# Minibinder mutations against RimM

The target is ribosome maturation factor RimM from the Bacteroidota/Chlorobiota group.

Target sequence: MTKGSNYITAGTIIRVHGMAGMVVFESDSVLPESGDLFLVEQSGRDLRPYRVEKASPAGKAGRQLFFLKFVDIDSRSAADALKGFRVLENPGSVYVRIPEAGPAGDDLTDYTVTDAGSGLEGYVSEVIDNPAHPLLQVQLDTALILVPLVDAYITGIDHKKKRITARNLDMFTDL

Starting binder: MVRVRLQLLYDEDGKKYWLIRMENDKGKTIYLIYPASIDESFAIKIAEKYAEVLRRMGKEVEVEIDLSR

Computed backbone of the complex, before any changes:
Amino acid sequence: MTKGSNYITAGTIIRVHGMAGMVVFESDSVLPESGDLFLVEQSGRDLRPYRVEKASPAGKAGRQLFFLKFVDIDSRSAADALKGFRVLENPGSVYVRIPEAGPAGDDLTDYTVTDAGSGLEGYVSEVIDNPAHPLLQVQLDTALILVPLVDAYITGIDHKKKRITARNLDMFTDL
Amino acid sequence: MVRVRLQLLYDEDGKKYWLIRMENDKGKTIYLIYPASIDESFAIKIAEKYAEVLRRMGKEVEVEIDLSR
Repeated sequence: MTKGSNYITAGTIIRVHGMAGMVVFESDSVLPESGDLFLVEQSGRDLRPYRVEKASPAGKAGRQLFFLKFVDIDSRSAADALKGFRVLENPGSVYVRIPEAGPAGDDLTDYTVTDAGSGLEGYVSEVIDNPAHPLLQVQLDTALILVPLVDAYITGIDHKKKRITARNLDMFTDL
Repeated sequence: MVRVRLQLLYDEDGKKYWLIRMENDKGKTIYLIYPASIDESFAIKIAEKYAEVLRRMGKEVEVEIDLSR
């Protein structure tokens, strides 16, 4: 049985808040932040990803309640459809939603890659194109990783210097 | 061991999306969520490319393609 075996319950959507799509989330241990991706259990067999647009504390001592606004849940009736569902999260998990496809990018092979936050450095050894967003194969000192070309990880491209600035690449090195 | 699993899933509006789940035996999991604009052959190629890169790093990788829904 694969559902729920490696997931933990992050909490439950217990009611609707307001008319604009917000819900009240009762957390077990997670402090939700904007940008977090939750897996919401729609039925006993189907998990659907939702990204948090906005989260703020709603409860007081003894309960961890949050107002949550999910991306693309913009009405009371859409929010009401989520009421009662469990929210699952694997602590330490990385969630990447790939946006709808844009045009294929430039060939970035041999560009240097620097992630100042983690201290990781390397270069692009291969660009793997696809209809959504390219994947960059990045050779680091001790790792080879495959990173989607999206703003979550690639923050800048300097074509004159053939340099890419990145962030959060360490999330891909621990598999 | 890293398990790479590709699933075809559906949101509450019935719109399909692709979930690539990569999980090691220490509990680290990466979820990649691809939109419907990716067709099946590209979804499979992406999952297999991740497996290939992991194998080149010396990881033992098991790939599961679950398109039965």

Nothing here was measured in a laboratory: all structures and effects on binding are computed predictions.

## The third strand, the helix and outlying positions

Q: Binder Lys28 touches target Gly92 and hydrogen-bonds to the Met171 backbone, while binder Val53 rests on target Leu144, Ile145 and Leu146. Would you expect K28Q with V53A to help engagement?

A: No, it is predicted to hinder it, and the starting design remains the parent, the best so far. The variant finds no reliable placement. Alanine may underfill the hydrophobic patch, though either mutation could be responsible.

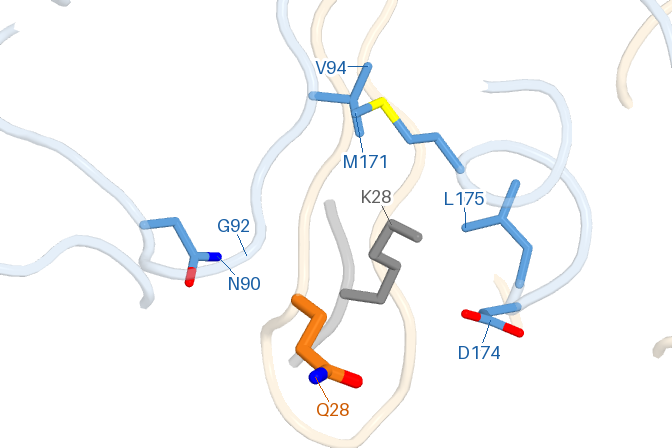
K28Q near target Gly92 and Met171, overlaid on the parent's pose, with the old side chain gray, the new orange and target residues blue. Throughout, dashed lines are the polar contacts of just the one model drawn; only those that persist from model to model count as bonds in the text.

Q: Binder Ser37 hydrogen-bonds to target Glu100, and binder Met57 touches target Ala143 and Leu144. Suppose someone swapped in S37G and M57R. Would that be an upgrade?

A: No, more of a predicted wash, so the parent stays. The binder shifts and Gly37 loses its contact. Arg57 keeps methionine's partners, adds target Thr173 and hydrogen-bonds to the Phe172 backbone. Gain and loss may cancel.

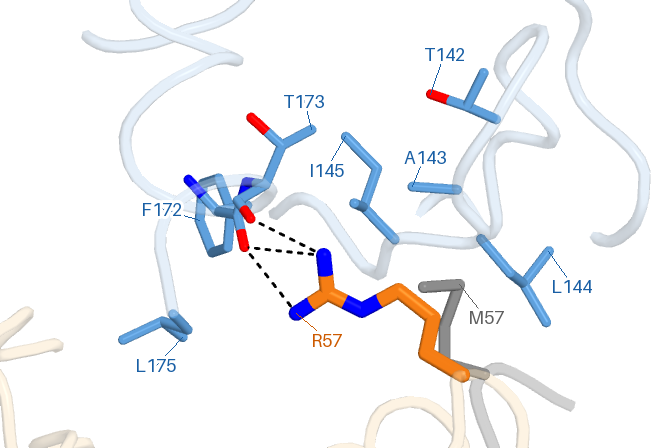
M57R near target Ala143, Leu144, Phe172 and Thr173.

Q: Binder Tyr17 has no lasting target contact, and binder Val53 lies against target residues 144–146. Is Y17Q with V53I an improvement over the parent?

A: No, it is a predicted step backward. Gln17 grazes target Arg97, and Ile53 keeps valine's partners in a shifted pose. Extra bulk may displace the helix, but the contacts do not settle the cause.

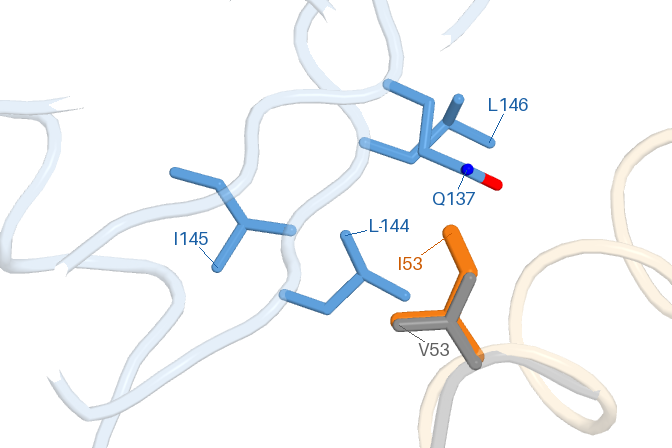
V53I by target Leu144, Ile145 and Leu146, with the parent overlaid on the new pose.

Q: Binder Glu12 makes no stable contact, and binder Leu32 touches target Val96. Is E12Q with L32R a stronger or weaker binder?

A: Weaker, the model predicts, with no dependable pose. A charge at the hydrophobic position 32 is a plausible cause, although it is not tested alone.

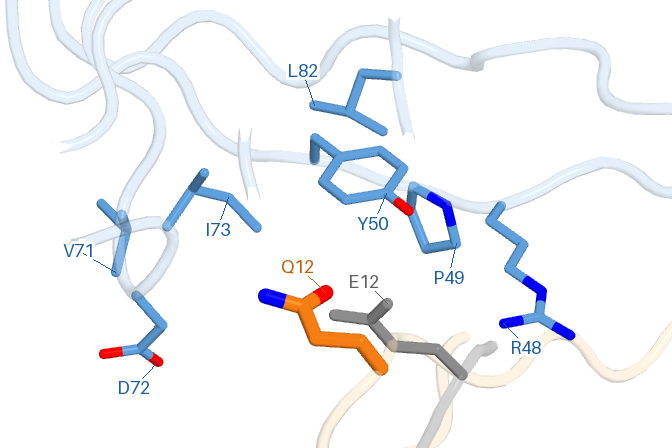
E12Q near target Arg48, Pro49 and Tyr50.

## The sheet and its loops

Q: Binder Tyr31 pairs its backbone with target Val94 and Val96 and leans on Tyr95, while binder Glu12 has no steady partner. Would you expect E12F with Y31N to help?

A: Yes, it is predicted to help, and this becomes the parent. Phe12 reaches target Met22, Lys54, Ala55, Ser56 and Phe67. Asn31 keeps the Val96 pairing, touches target Leu31 and Tyr95, and hydrogen-bonds to Ser93 and the Val94 backbone. Binder Leu32 trades target Val96 for Pro148. Either aromatic burial or the new polar bonds could explain the gain.

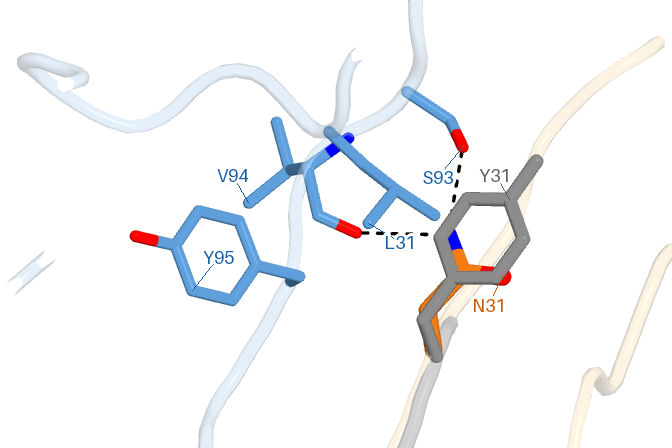
Y31N by target Leu31, Ser93, Val94 and Tyr95, with the previous parent overlaid on the new pose.

Q: Binder Val2 touches target Leu175, and binder Arg21 forms a salt bridge with target Glu33. Suppose someone swapped in V2M and R21Y. Would that be an upgrade?

A: No, a large predicted downgrade. No convincing pose emerges. Methionine may fit poorly beside Leu175, but its effect cannot be separated from the tyrosine's.

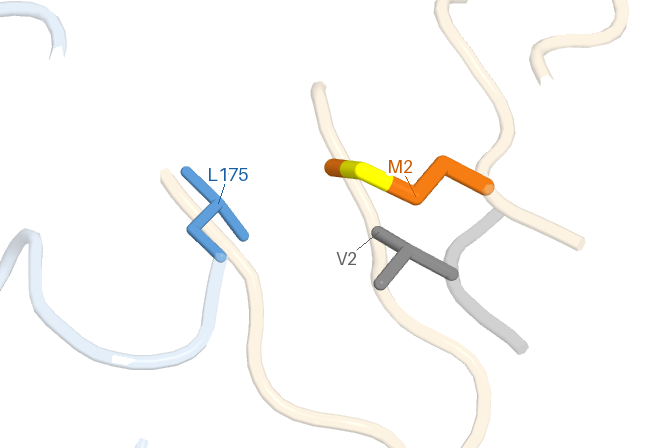
V2M beside target Leu175.

## The helix face

Q: Binder Tyr50 sits against target Leu135 and Leu146. Is Y50F an improvement over the parent?

A: Yes, a predicted improvement, and it is carried forward. Phe50 keeps both leucines and adds target Pro148. Removing the hydroxyl probably lets the ring settle into nonpolar surroundings without burying a polar group.

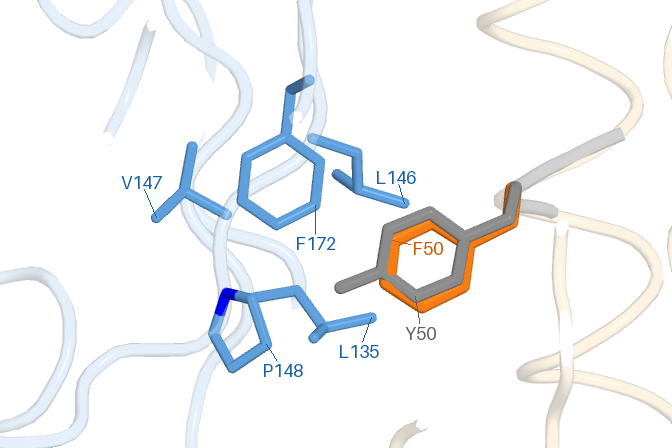
Y50F among target Leu135, Leu146 and Pro148.

Q: Binder Met57 now touches only target Ala143. Is M57N a stronger or weaker binder?

A: Stronger by prediction, so it joins the parent. Asn57 contacts target Ala143 and Leu144 and hydrogen-bonds to the latter's backbone. A short amide seems well suited to the available backbone groups of this target strand.

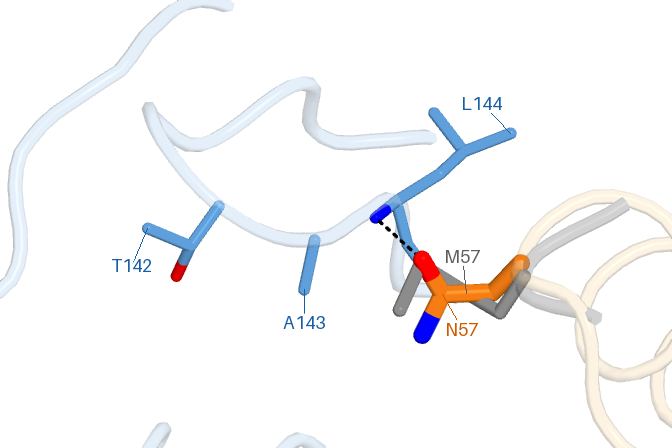
M57N beside target Thr142, Ala143 and Leu144.

## Hydrophobic contacts of the sheet and helix

Q: Binder Arg21 pairs with target Glu33, and binder Ile30 nestles against target Met171, Phe172 and Leu175. Would you expect R21F with I30V to help?

A: No, predicted engagement seems unaffected, and the parent stands. Val30 keeps all three partners, while Phe21 has none. The pose moves, and binder Phe12 loses several contacts. The salt bridge appears dispensable.

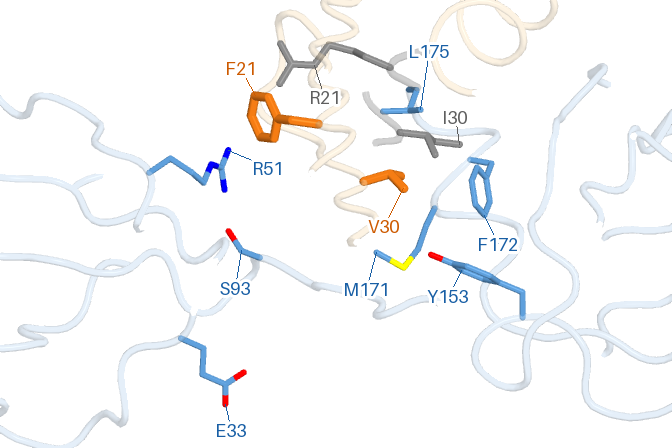
I30V and R21F with target Glu33, Met171, Phe172 and Leu175.

Q: Binder Leu32 contacts target Ile98 and Pro148. Suppose someone swapped in L32V. Would that be an upgrade?

A: No, the model predicts a severe downgrade. Val32 touches target Val96 and Ile98 but misses Pro148. Binder Phe50 also loses Pro148, and binder Arg56 loses its hydrogen bond to target Gln137, though new polar contacts form elsewhere. Leucine's length probably completes the packing between sheet, helix and target.

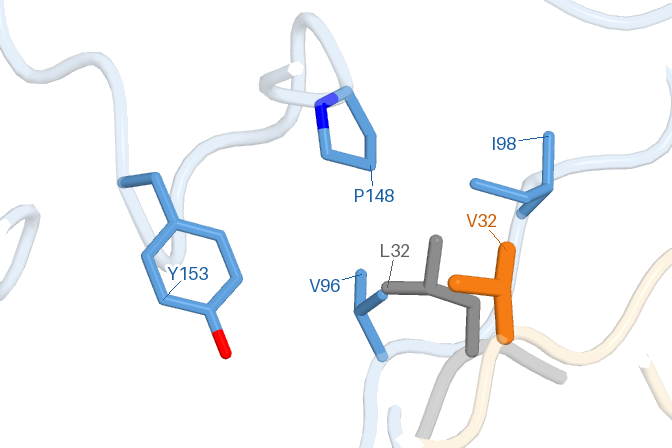
L32V among target Val96, Ile98 and Pro148.

Q: Binder Leu19 touches target Leu31, and binder Phe50 covers target Leu135, Leu146 and Pro148. Is L19I with F50M an improvement?

A: No, it is a long step backward in predicted binding. Ile19 only brushes its partner, and Met50 retains just Leu146. A flexible chain probably fills this site less well than a ring, though L19I may share the blame.

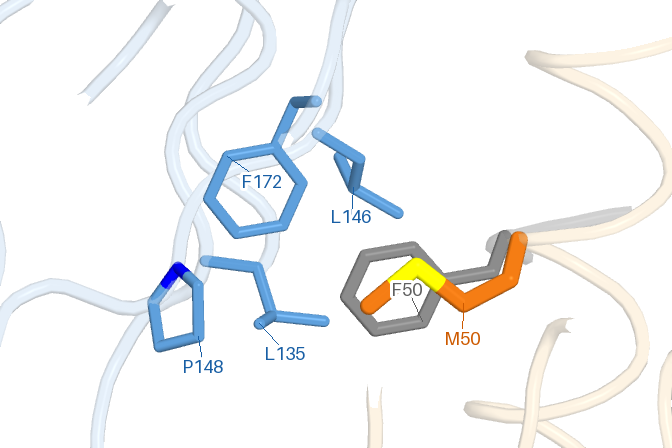
F50M among target Leu135, Leu146 and Pro148.

## The edges of the sheet

Q: Binder Tyr17 now rests on target Pro57. Is Y17W a stronger or weaker binder?

A: Neither, it is predicted to be on par and is not kept. Trp17 adds target Arg97, but binder Leu19 and Asn31 both leave target Leu31. The larger ring seems to trade contacts without a net gain.

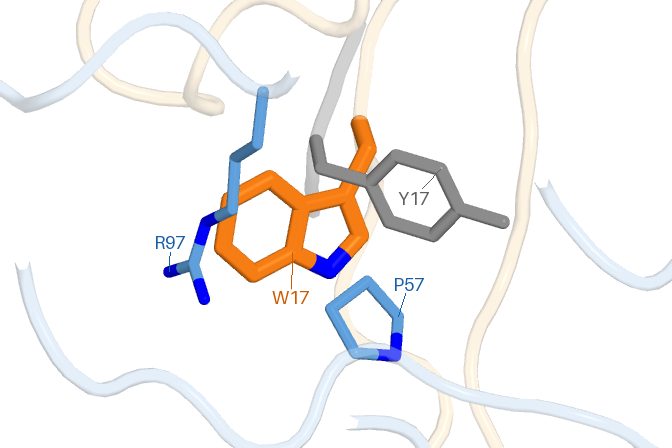
Y17W near target Pro57 and Arg97.

Q: Binder Arg21 bridges to target Glu33, and binder Leu54 touches target Leu175. Would you expect R21K with L54F to help?

A: No, modelled engagement is about the same, so the parent remains. Lys21 preserves the charge pair and Phe54 still meets Leu175, although binder Met22 loses that contact. Similar chemistry probably gives a similar result.

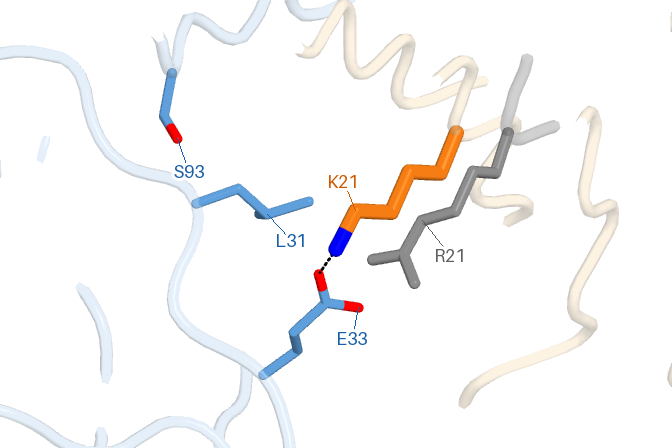
R21K near target Leu31, Glu33 and Ser93.

Q: Binder Asp11 skims target Ser56 and Pro57. Suppose someone swapped in D11Y. Would that be an upgrade?

A: No, the prediction is a wash, and the parent is unchanged. Tyr11 meets target Ser29 in a shifted pose, while binder Phe12 loses target Met22, Lys54 and Ala55. One peripheral contact may simply replace others.

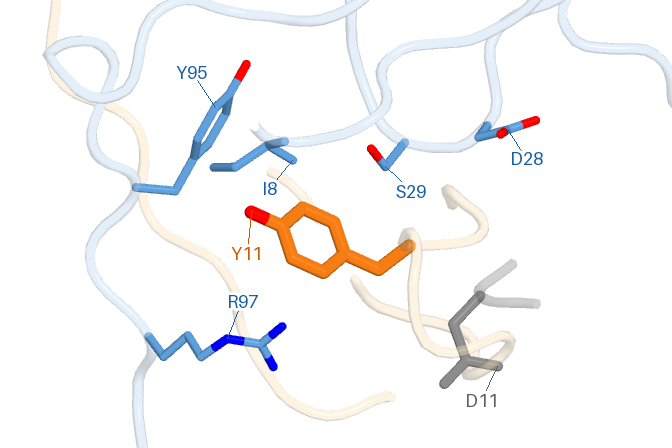
D11Y near target Asp28 and Ser29, with the parent overlaid on the new pose.

Q: Binder Arg21 pairs with target Glu33, and binder Thr29 lightly touches target Ser93. Is R21N with T29Y an improvement?

A: Yes, a predicted improvement, and the new parent. Asn21 has no lasting contact, while Tyr29 lies against target Asn90. The pose shifts, bringing binder Leu32 onto target Val96 and binder Lys59 onto target Leu175, as binder Phe12 sheds contacts. The ring's reach may help, but neither mutation is tested alone.

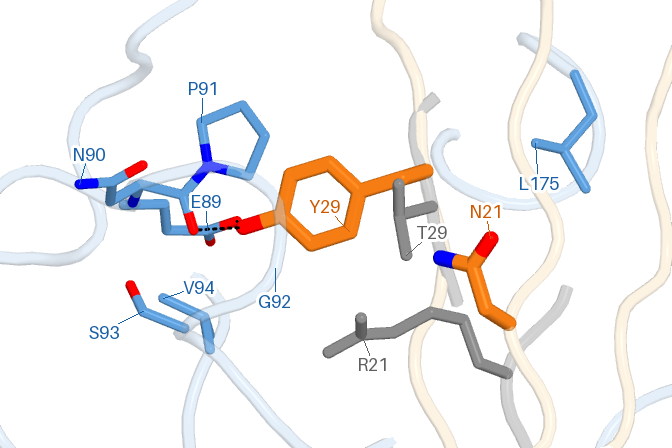
T29Y and R21N with target Asn90, Gly92, Ser93 and Val94.

## The helix and its flanking loops

Q: Binder Phe42 touches target Pro131, while binder Lys59 lies against target Leu175 and hydrogen-bonds to its backbone. Is F42M with K59R a stronger or weaker binder?

A: Neither, predicted binding is comparable, so the parent stays. In a shifted pose, Met42 touches target Asn130 and Pro131, and Arg59 keeps the hydrogen bond but not the packing. Both replacements seem to preserve the essential chemistry.

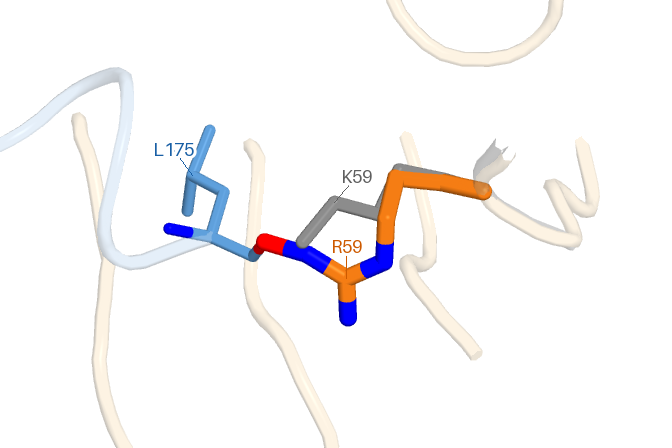
K59R beside target Leu175, with the parent overlaid on the new pose.

Q: Binder Pro35 rests on target Ile98 and Glu100, and binder Lys49 on target Ile128 and Leu146. Would you expect P35Q with K49Q to help?

A: No, it is predicted to hinder engagement. The binder moves, Gln35 only skims target residues 97, 98 and 100, and Gln49 exchanges target Leu146 for Leu135. Losing proline's rigidity or lysine's long chain could be the cause.

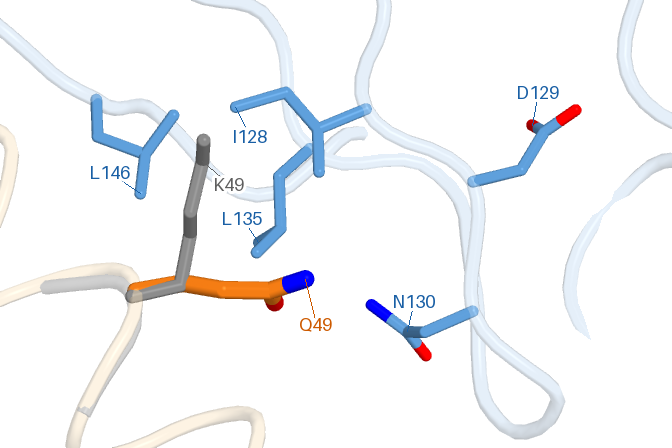
K49Q near target Ile128, Leu135 and Leu146, with the parent overlaid on the new pose.

## The whole interface

The best design comes from round 15 and carries E12F, R21N, T29Y, Y31N, Y50F and M57N. It is predicted to bind far better than the start, with a confidently modelled interface.

Final binder: MVRVRLQLLYDFDGKKYWLINMENDKGKYINLIYPASIDESFAIKIAEKFAEVLRRNGKEVEVEIDLSR

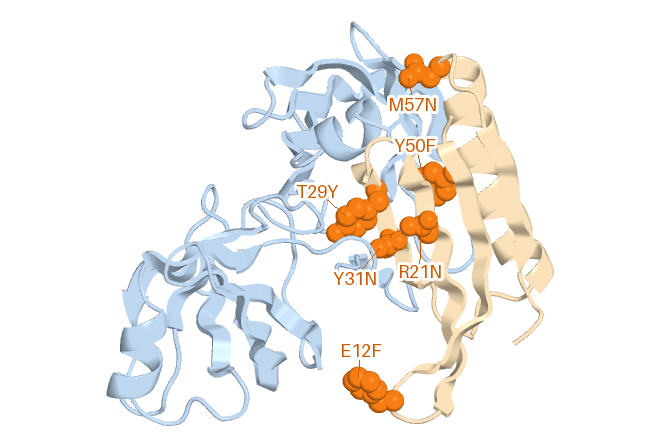
The final complex, with the target pale blue, the binder pale orange and mutated side chains as orange spheres.

The predictions favor a binder strand whose residues 31 and 33 pair with the backbone of target Val96 and Ile98, beside a largely hydrophobic helix face. The clearest preferences are leucine at binder position 32 and phenylalanine at 50, both reaching target Pro148, and asparagine at 57, bonding to the target Leu144 backbone. Binder Val53 covers target residues 144–146, and nonpolar side chains at binder positions 2, 22, 30 and 54 surround target Leu175.

Binder Asn31 and Tyr29 are favored only as members of paired mutations. Binder Phe12 has no steady contact in the final model, and the salt bridge from position 21 appears unnecessary.

The predictions argue most directly against shortening binder Leu32 to valine. With less certainty, since these mutations came in pairs, they also discourage a charge at 32, methionine at 50, resizing Val53, V2M with R21Y, and P35Q with K49Q.